# Side-chain preferences of a minibinder against a ribosome hibernation promoting factor

An arginine projects from a target helix at the middle of this binding site, with further basic residues on either side and a β-strand alongside. The target is a ribosome hibernation promoting factor from Planctomycetota, or possibly one domain of it, and the binder is a 79-residue miniprotein that meets it with two helices. All structures and binding effects described here are inferred by computation rather than observed.

Target sequence: MNVTVKSPHMEVTDSIREFVEGKVAKLPKYYDMIQSVDVILDMEADQAVVEIVVSAKRRNTFVATHRAEDLYASVDQCLHKITEQLRRHKDRVRDRQGPSHSELSGGGL

Starting binder sequence: GEEEIRELRRIVLTIKIAWGEVINLSVDAQVELKEARAAGEGESPRGRRAKREIRRQRRRQKALFDLGVEWEERLKRAL

Predicted structure:
């Protein structure tokens, strides 16, 4: 899994990088098909803007953004959004693999 | 041709990103509901609005997932 942390307008300190990379390293526990994670950090006025793009196998892409005054809180909430997308994706894939008799009978009209 | 496949791939990607954005909105509404409950407002208009938003976004999530399945099948047939 390849992880990139960058910012166009602010310095990504070692503390920030370690925090982000430590949180991102947990994502494979939720979904094991992740190939890369791109994290973009920025400050716009007094808001910390975070964008996270997760690229996974089979052309699956998961994108979240979040804005908050606190950078660490913004990263945490953005990752929470990503984690929820990964969880719901995994659930929907599992549901599609199961048989569904209602789909076979839906043409009764 | 190759242009049709490229356009179909773009449509599928757009639907997948929209599906993810609907989930992002649901997460935001869940946070709002949690905050409303912590303020004693879980059964107030604030709390009820957050609950309605959660339900609305989950319905949109299902619709976008189903739409994505349809367009992925169209893409597979073109390949």
């Amino acid at each position: 899994m390849n992880v990139t942390v960058k910012s166009p307008h602010m310095e990504v300190t070692d503390s920030i990088r370690e925090f982000v990379e430590g949180k991102v390293a947990k994502l494979p526990k939720y979904y094991d098909m992740i190939q890369s994670v791109d994290v973009i950090l920025d400050m716009e006025a007094d808001q910390a803007v975070v964008e996270i793009v997760v690229s996974a196998k089979r052309r699956n892409t998961f994108v979240a953004t979040h804005r908050a005054e606190d950078l660490y809180a913004s990263v945490d909430q953005c990752l929470h959004k990503i984690t929820e997308q990964l969880r719901r994706h995994k659930d929907r894939v599992r549901d599609r693999q199961g048989p569904s008799h209602s789909e076979l009978s839906g043409g009764g009209l | 041709g190759e242009e049709e496949i490229r356009e179909l791939r773009r449509i599928v990607l757009t639907i997948k990103i929209a599906w993810g954005e609907v989930i992002n909105l649901s997460v935001d509404a869940q946070v709002e509901l949690k905050e409303a409950r912590a303020a004693g407002e879980g059964e107030s208009p604030r709390g009820r609005r957050a609950k309605r938003e959660i339900r609305r976004q989950r319905r949109r999530q299902k619709a976008l997932f189903d739409l994505g399945v349809e367009w992925e099948e169209r893409l597979k047939r073109a390949l």

The central arginine is target Arg88. Each step edits the binder and compares the variant with the parent, the best design up to that point.

## Step 1. D28E

D28E lengthens binder Asp28, a helix 1 residue that forms a salt bridge with target Lys81. The predicted verdict is a severely impaired binder, and the parent stays. The variant cannot be placed reliably on the target. Since the charge is conserved, the reach of the side chain probably matters.

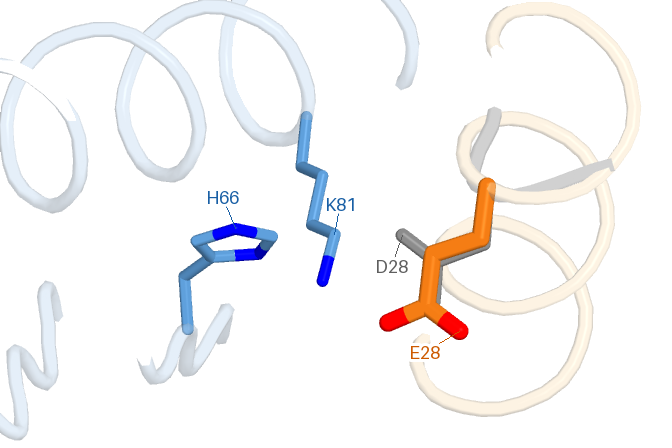
D28E is overlaid on the parent's pose near target His66 and Lys81, with the old side chain gray, the new one orange and target residues blue. Dashes in these pictures mark polar contacts in a single prediction; the text follows the consensus of the predictions, so the two can differ.

## Step 2. N24Q

N24Q extends binder Asn24 on helix 1, which hydrogen-bonds to target Gln85 and the Val63 backbone while resting against Ala64 and Lys81. The edit is predicted to destabilize the complex greatly and is dropped. No dependable binding geometry emerges. Asparagine links the target's strand and helix, and an extra methylene plausibly pushes the amide out of register.

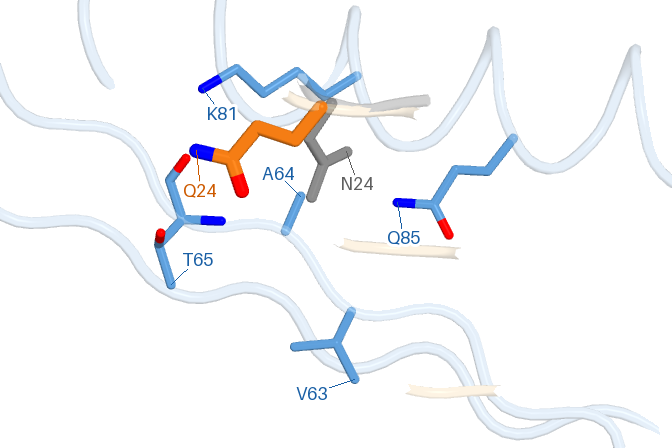
N24Q is overlaid on the parent's pose among target Val63, Ala64, Thr65, Lys81 and Gln85.

## Step 3. I17L

I17L alters binder Ile17, which lies on helix 1 without a lasting target contact. In the model, the variant binds far more strongly than the parent and replaces it. Leu17 settles against target Thr61. Moving the branch point outward likely lets the same hydrophobic volume reach the strand.

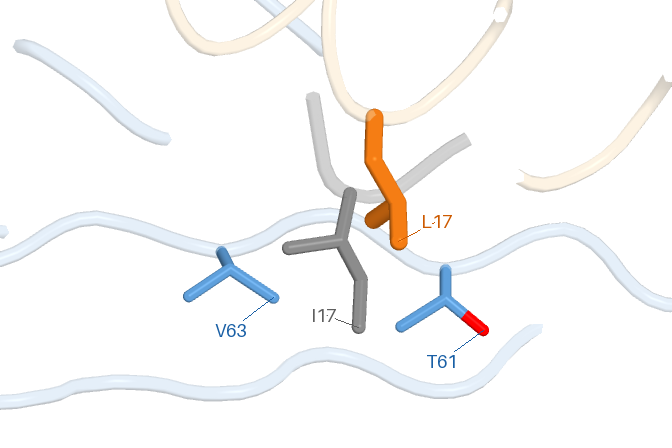
I17L is shown beside target Thr61 and Val63.

## Step 4. R77H

R77H replaces binder Arg77, a helix 2 residue with no regular partner on the target. Following the edit, the target is expected to be bound about as well as by the parent, which is retained. His77 also finds no partner, suggesting a position outside the interface.

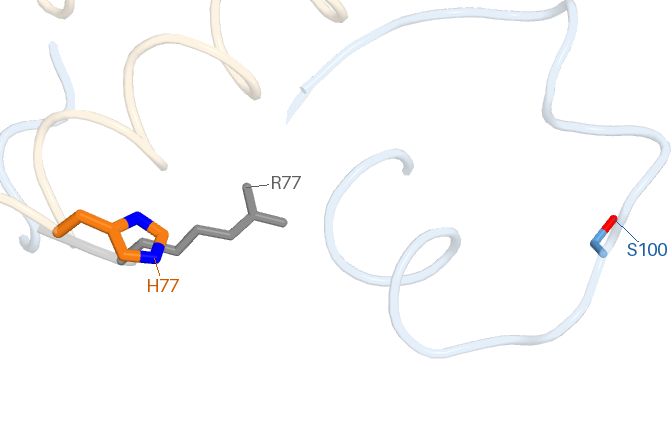
R77H is shown with target Ser100.

## Step 5. Q61L

Q61L removes the amide of binder Gln61, which lies against target Arg88 from helix 2. Predicted affinity stands far below that of the parent, and the edit is discarded. Leu61 still touches Arg88, but the binder shifts. Gln61 hydrogen-bonds to this arginine in the starting design, so the charged surroundings may call for a polar group.

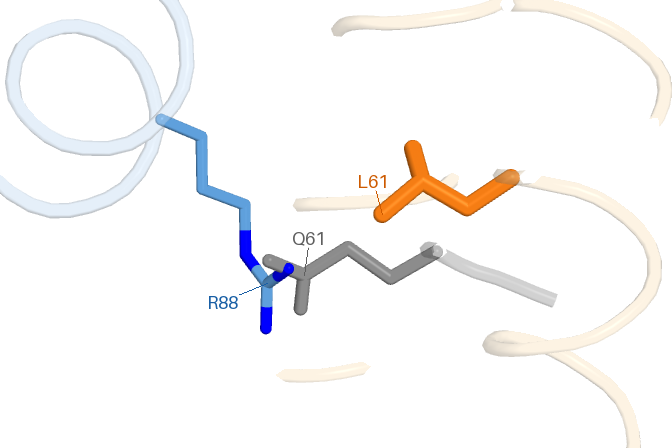
Q61L is shown next to target Arg88.

## Step 6. E70A

E70A trims binder Glu70 on helix 2, which makes no persistent target contact. Computed binding is essentially unaffected, and the parent stays. The binder moves, but Ala70 does not engage the target either, so the acid seems dispensable.

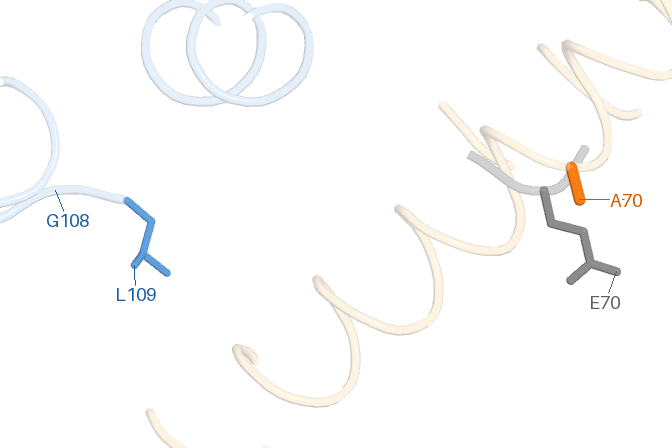
E70A is shown with target Gly108 and Leu109.

## Step 7. E70S

E70S puts a small polar residue in place of the same unengaged Glu70. The modelled verdict is a roughly equivalent binder, which is not carried forward. The pose again shifts without a contact at this position, reinforcing the impression of tolerance.

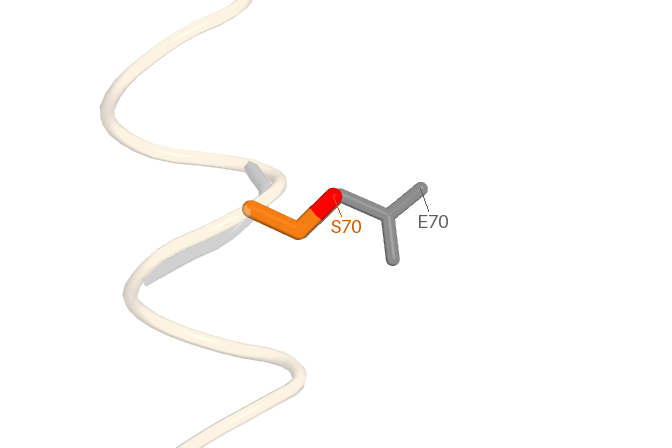
E70S is shown with the parent overlaid on the new pose and no target residue near enough to draw.

## Step 8. S26E

S26E places an acid on helix 1 at binder Ser26, which holds no stable contact in the current parent. The edit is predicted to stabilize the complex, and the variant becomes the parent. Glu26 forms a salt bridge with target Arg88, the pose adjusts, and binder Glu72 gains a bridge to target Arg96. Glutamate probably supplies the length and charge needed to hold the central arginine.

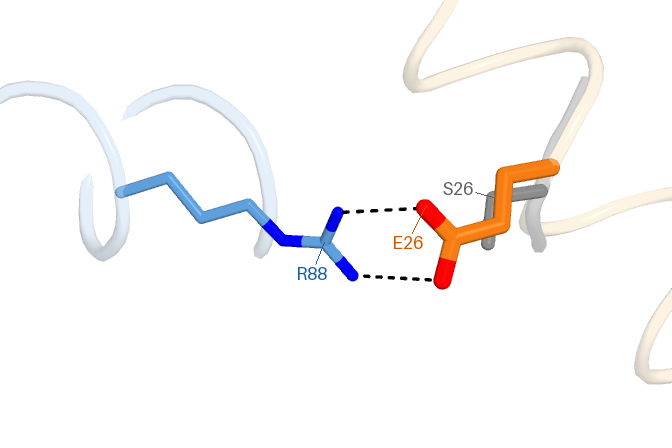
S26E is shown beside target Arg88.

## Step 9. K16T, I23V and D28Y

K16T, I23V and D28Y all fall on helix 1. Binder Lys16 hydrogen-bonds to target Asn60, Ile23 nestles among target Glu84, Gln85 and Arg88, and Asp28 pairs with target Lys81. The variant is predicted to bind much less strongly than the parent and is set aside. Its placement is too uncertain to assign contacts. Shortening two contact residues and removing an acid could each contribute, but their effects cannot be separated.

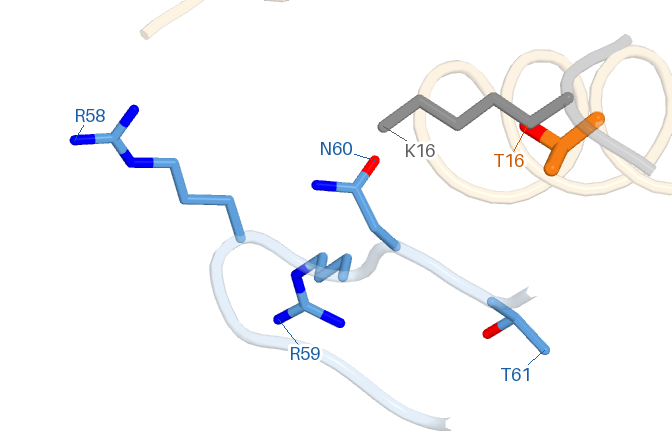
K16T is overlaid on the parent's pose near target Arg58, Arg59, Asn60 and Thr61.

## Step 10. K62D

K62D reverses the charge of binder Lys62 on helix 2, which has no consistent target contact. After the edit, the target is expected to be bound about as well as before, so the parent remains. Asp62 does form a salt bridge with target Arg92. The cost of stripping water from both charges may offset their attraction.

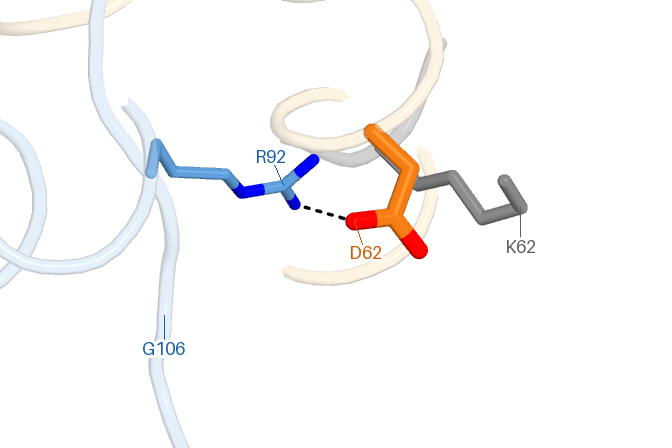
K62D is shown with target Arg92 and Gly106.

## Step 11. K76E

K76E reverses another helix 2 charge, binder Lys76, which sits near the similarly positive target Arg96. Computed affinity stands about level with that of the parent, which is kept. Glu76 removes the like-charge pairing but makes no lasting contact, so any repulsion is probably weak.

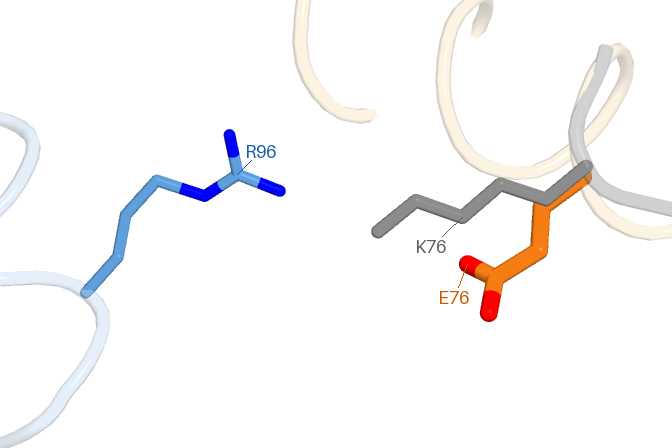
K76E is shown near target Arg96.

## Step 12. G20L

G20L adds a side chain to binder Gly20 on helix 1, whose backbone hydrogen-bonds to target Gln85. Predicted binding is sharply diminished, and the edit is rejected. Leu20 presses against target Phe62 and Gln85, but the binder shifts, so that Arg9 loses its packing against target Arg59 and Leu17 leaves target Thr61. Glycine likely permits a close approach that leucine obstructs.

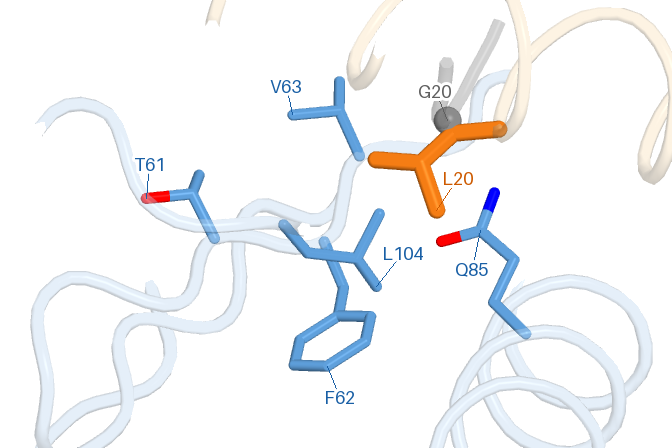
G20L is shown among target Thr61, Phe62, Val63, Gln85 and Leu104.

## Step 13. R9E

R9E changes binder Arg9 on helix 1, which leans on Arg59 in a target loop despite their shared charge. The predicted verdict is an approximately equivalent binder, and the parent stands. Glu9 forms a salt bridge with Arg59, binder Lys16 hydrogen-bonds to the backbone of target Arg58 and Arg59, and Leu17 reaches target Val63. These added contacts do not explain the unchanged outcome.

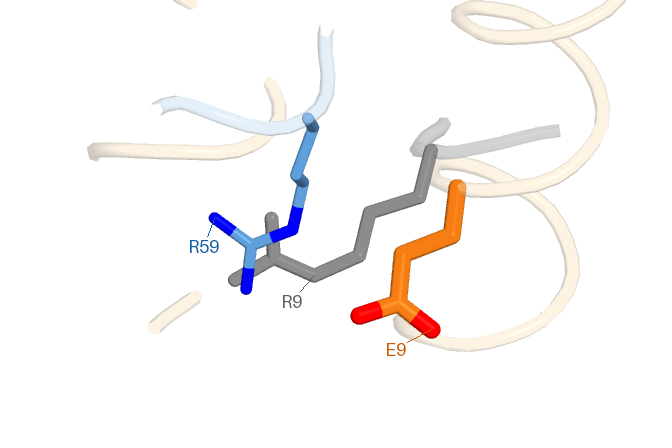
R9E is shown beside target Arg59.

## Step 14. K62D, F65W and K76E

On helix 2, K62D and K76E return together with F65W. Binder Phe65 rests on target Arg92, Lys62 is unengaged, and Lys76 lies near target Arg96. The combination is predicted to stabilize the complex, and all three edits are carried forward.

Trp65 spreads across target His89, Arg92 and Val93, Asp62 pairs with Arg92, and Glu76 has no fixed partner. Binder Lys16 also gains a hydrogen bond to the backbone of target Arg58. The broader ring is a plausible contributor, since each charge reversal alone changes little, but F65W is not tested alone and the gain belongs to the set.

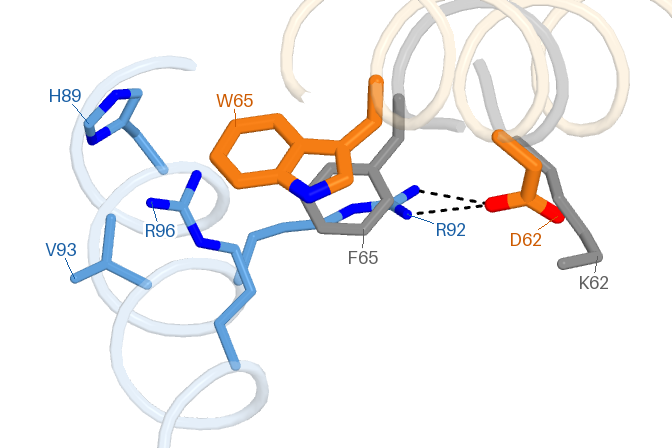
F65W and K62D are shown with target His89, Arg92, Val93 and Arg96.

## Step 15. R9E, N24D and W65Y

R9E, N24D and W65Y involve both helices. Binder Arg9 lies near target Arg59, Asn24 links target Val63 and Gln85, and Trp65 covers target His89, Arg92 and Val93. In the model, the variant binds far less strongly than the parent, which is retained.

Glu9 has no stable contact, Asp24 pairs with target Lys81, and Tyr65 hydrogen-bonds to His89 and touches Arg92 but not Val93. As the binder shifts, Trp19 meets target Phe62 and Gln85, while Lys16 and Leu17 lose their hold on target Arg58, Asn60 and Thr61. Aspartate lacks asparagine's hydrogen-bond donor, which may loosen the grip on the strand, although no single edit can be blamed.

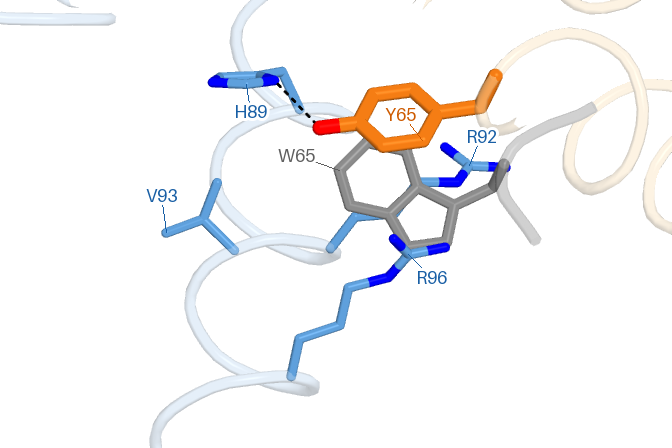
W65Y is shown with target His89, Arg92, Val93 and Arg96.

## Step 16. Q61N

Q61N shortens binder Gln61 on helix 2, which now hydrogen-bonds to target Arg88. Following the edit, the target is expected to be bound about as well as by the parent, and glutamine stays. Asn61 hydrogen-bonds to target Arg92 instead. Together with Q61L, this suggests that a polar amide matters more here than its length.

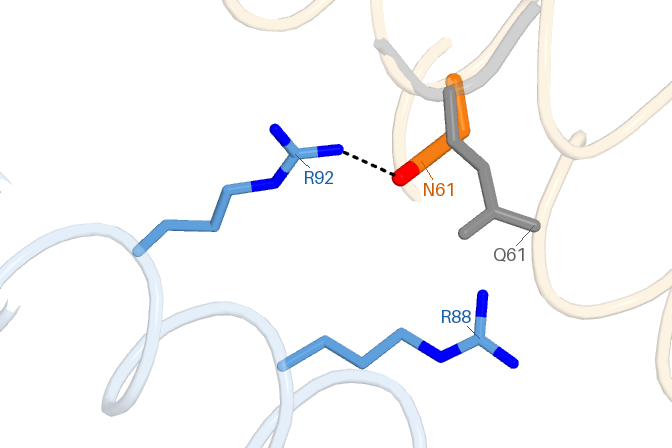
Q61N is shown with target Arg88 and Arg92.

## The resulting design

The best design overall comes from step 14. It carries I17L, S26E, K62D, F65W and K76E, and its predicted binding ranks far above that of the starting design, with a confidently modelled interface.

Final binder sequence: GEEEIRELRRIVLTIKLAWGEVINLEVDAQVELKEARAAGEGESPRGRRAKREIRRQRRRQDALWDLGVEWEERLERAL

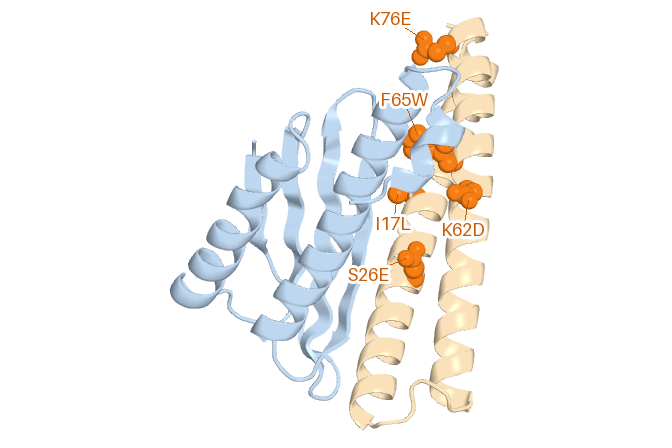
The final complex is shown with the target pale blue, the binder pale orange and the side chains that differ from the start as orange spheres.

## What the target wants from a binder

The predictions favor a closely fitted helix 1. Leu17 meets the target's strand, Gly20 leaves room for close approach, Asn24 links strand and helix, and Glu26 and Asp28 pair with target Arg88 and Lys81, respectively. Binder Lys16 adds hydrogen bonds and Trp19, Ile23 and Val27 add packing, though their individual contributions are untested. On helix 2, the predictions favor an amide at position 61 and tryptophan at 65 in combination with acids at 62 and 76.

They disfavor longer side chains at binder positions 24 and 28, bulk at 20 and leucine at 61. The single edits at 9, 62, 70, 76 and 77 make little predicted difference, even where they add a salt bridge. On this basic surface, the models reward an acid only when it is suitably placed.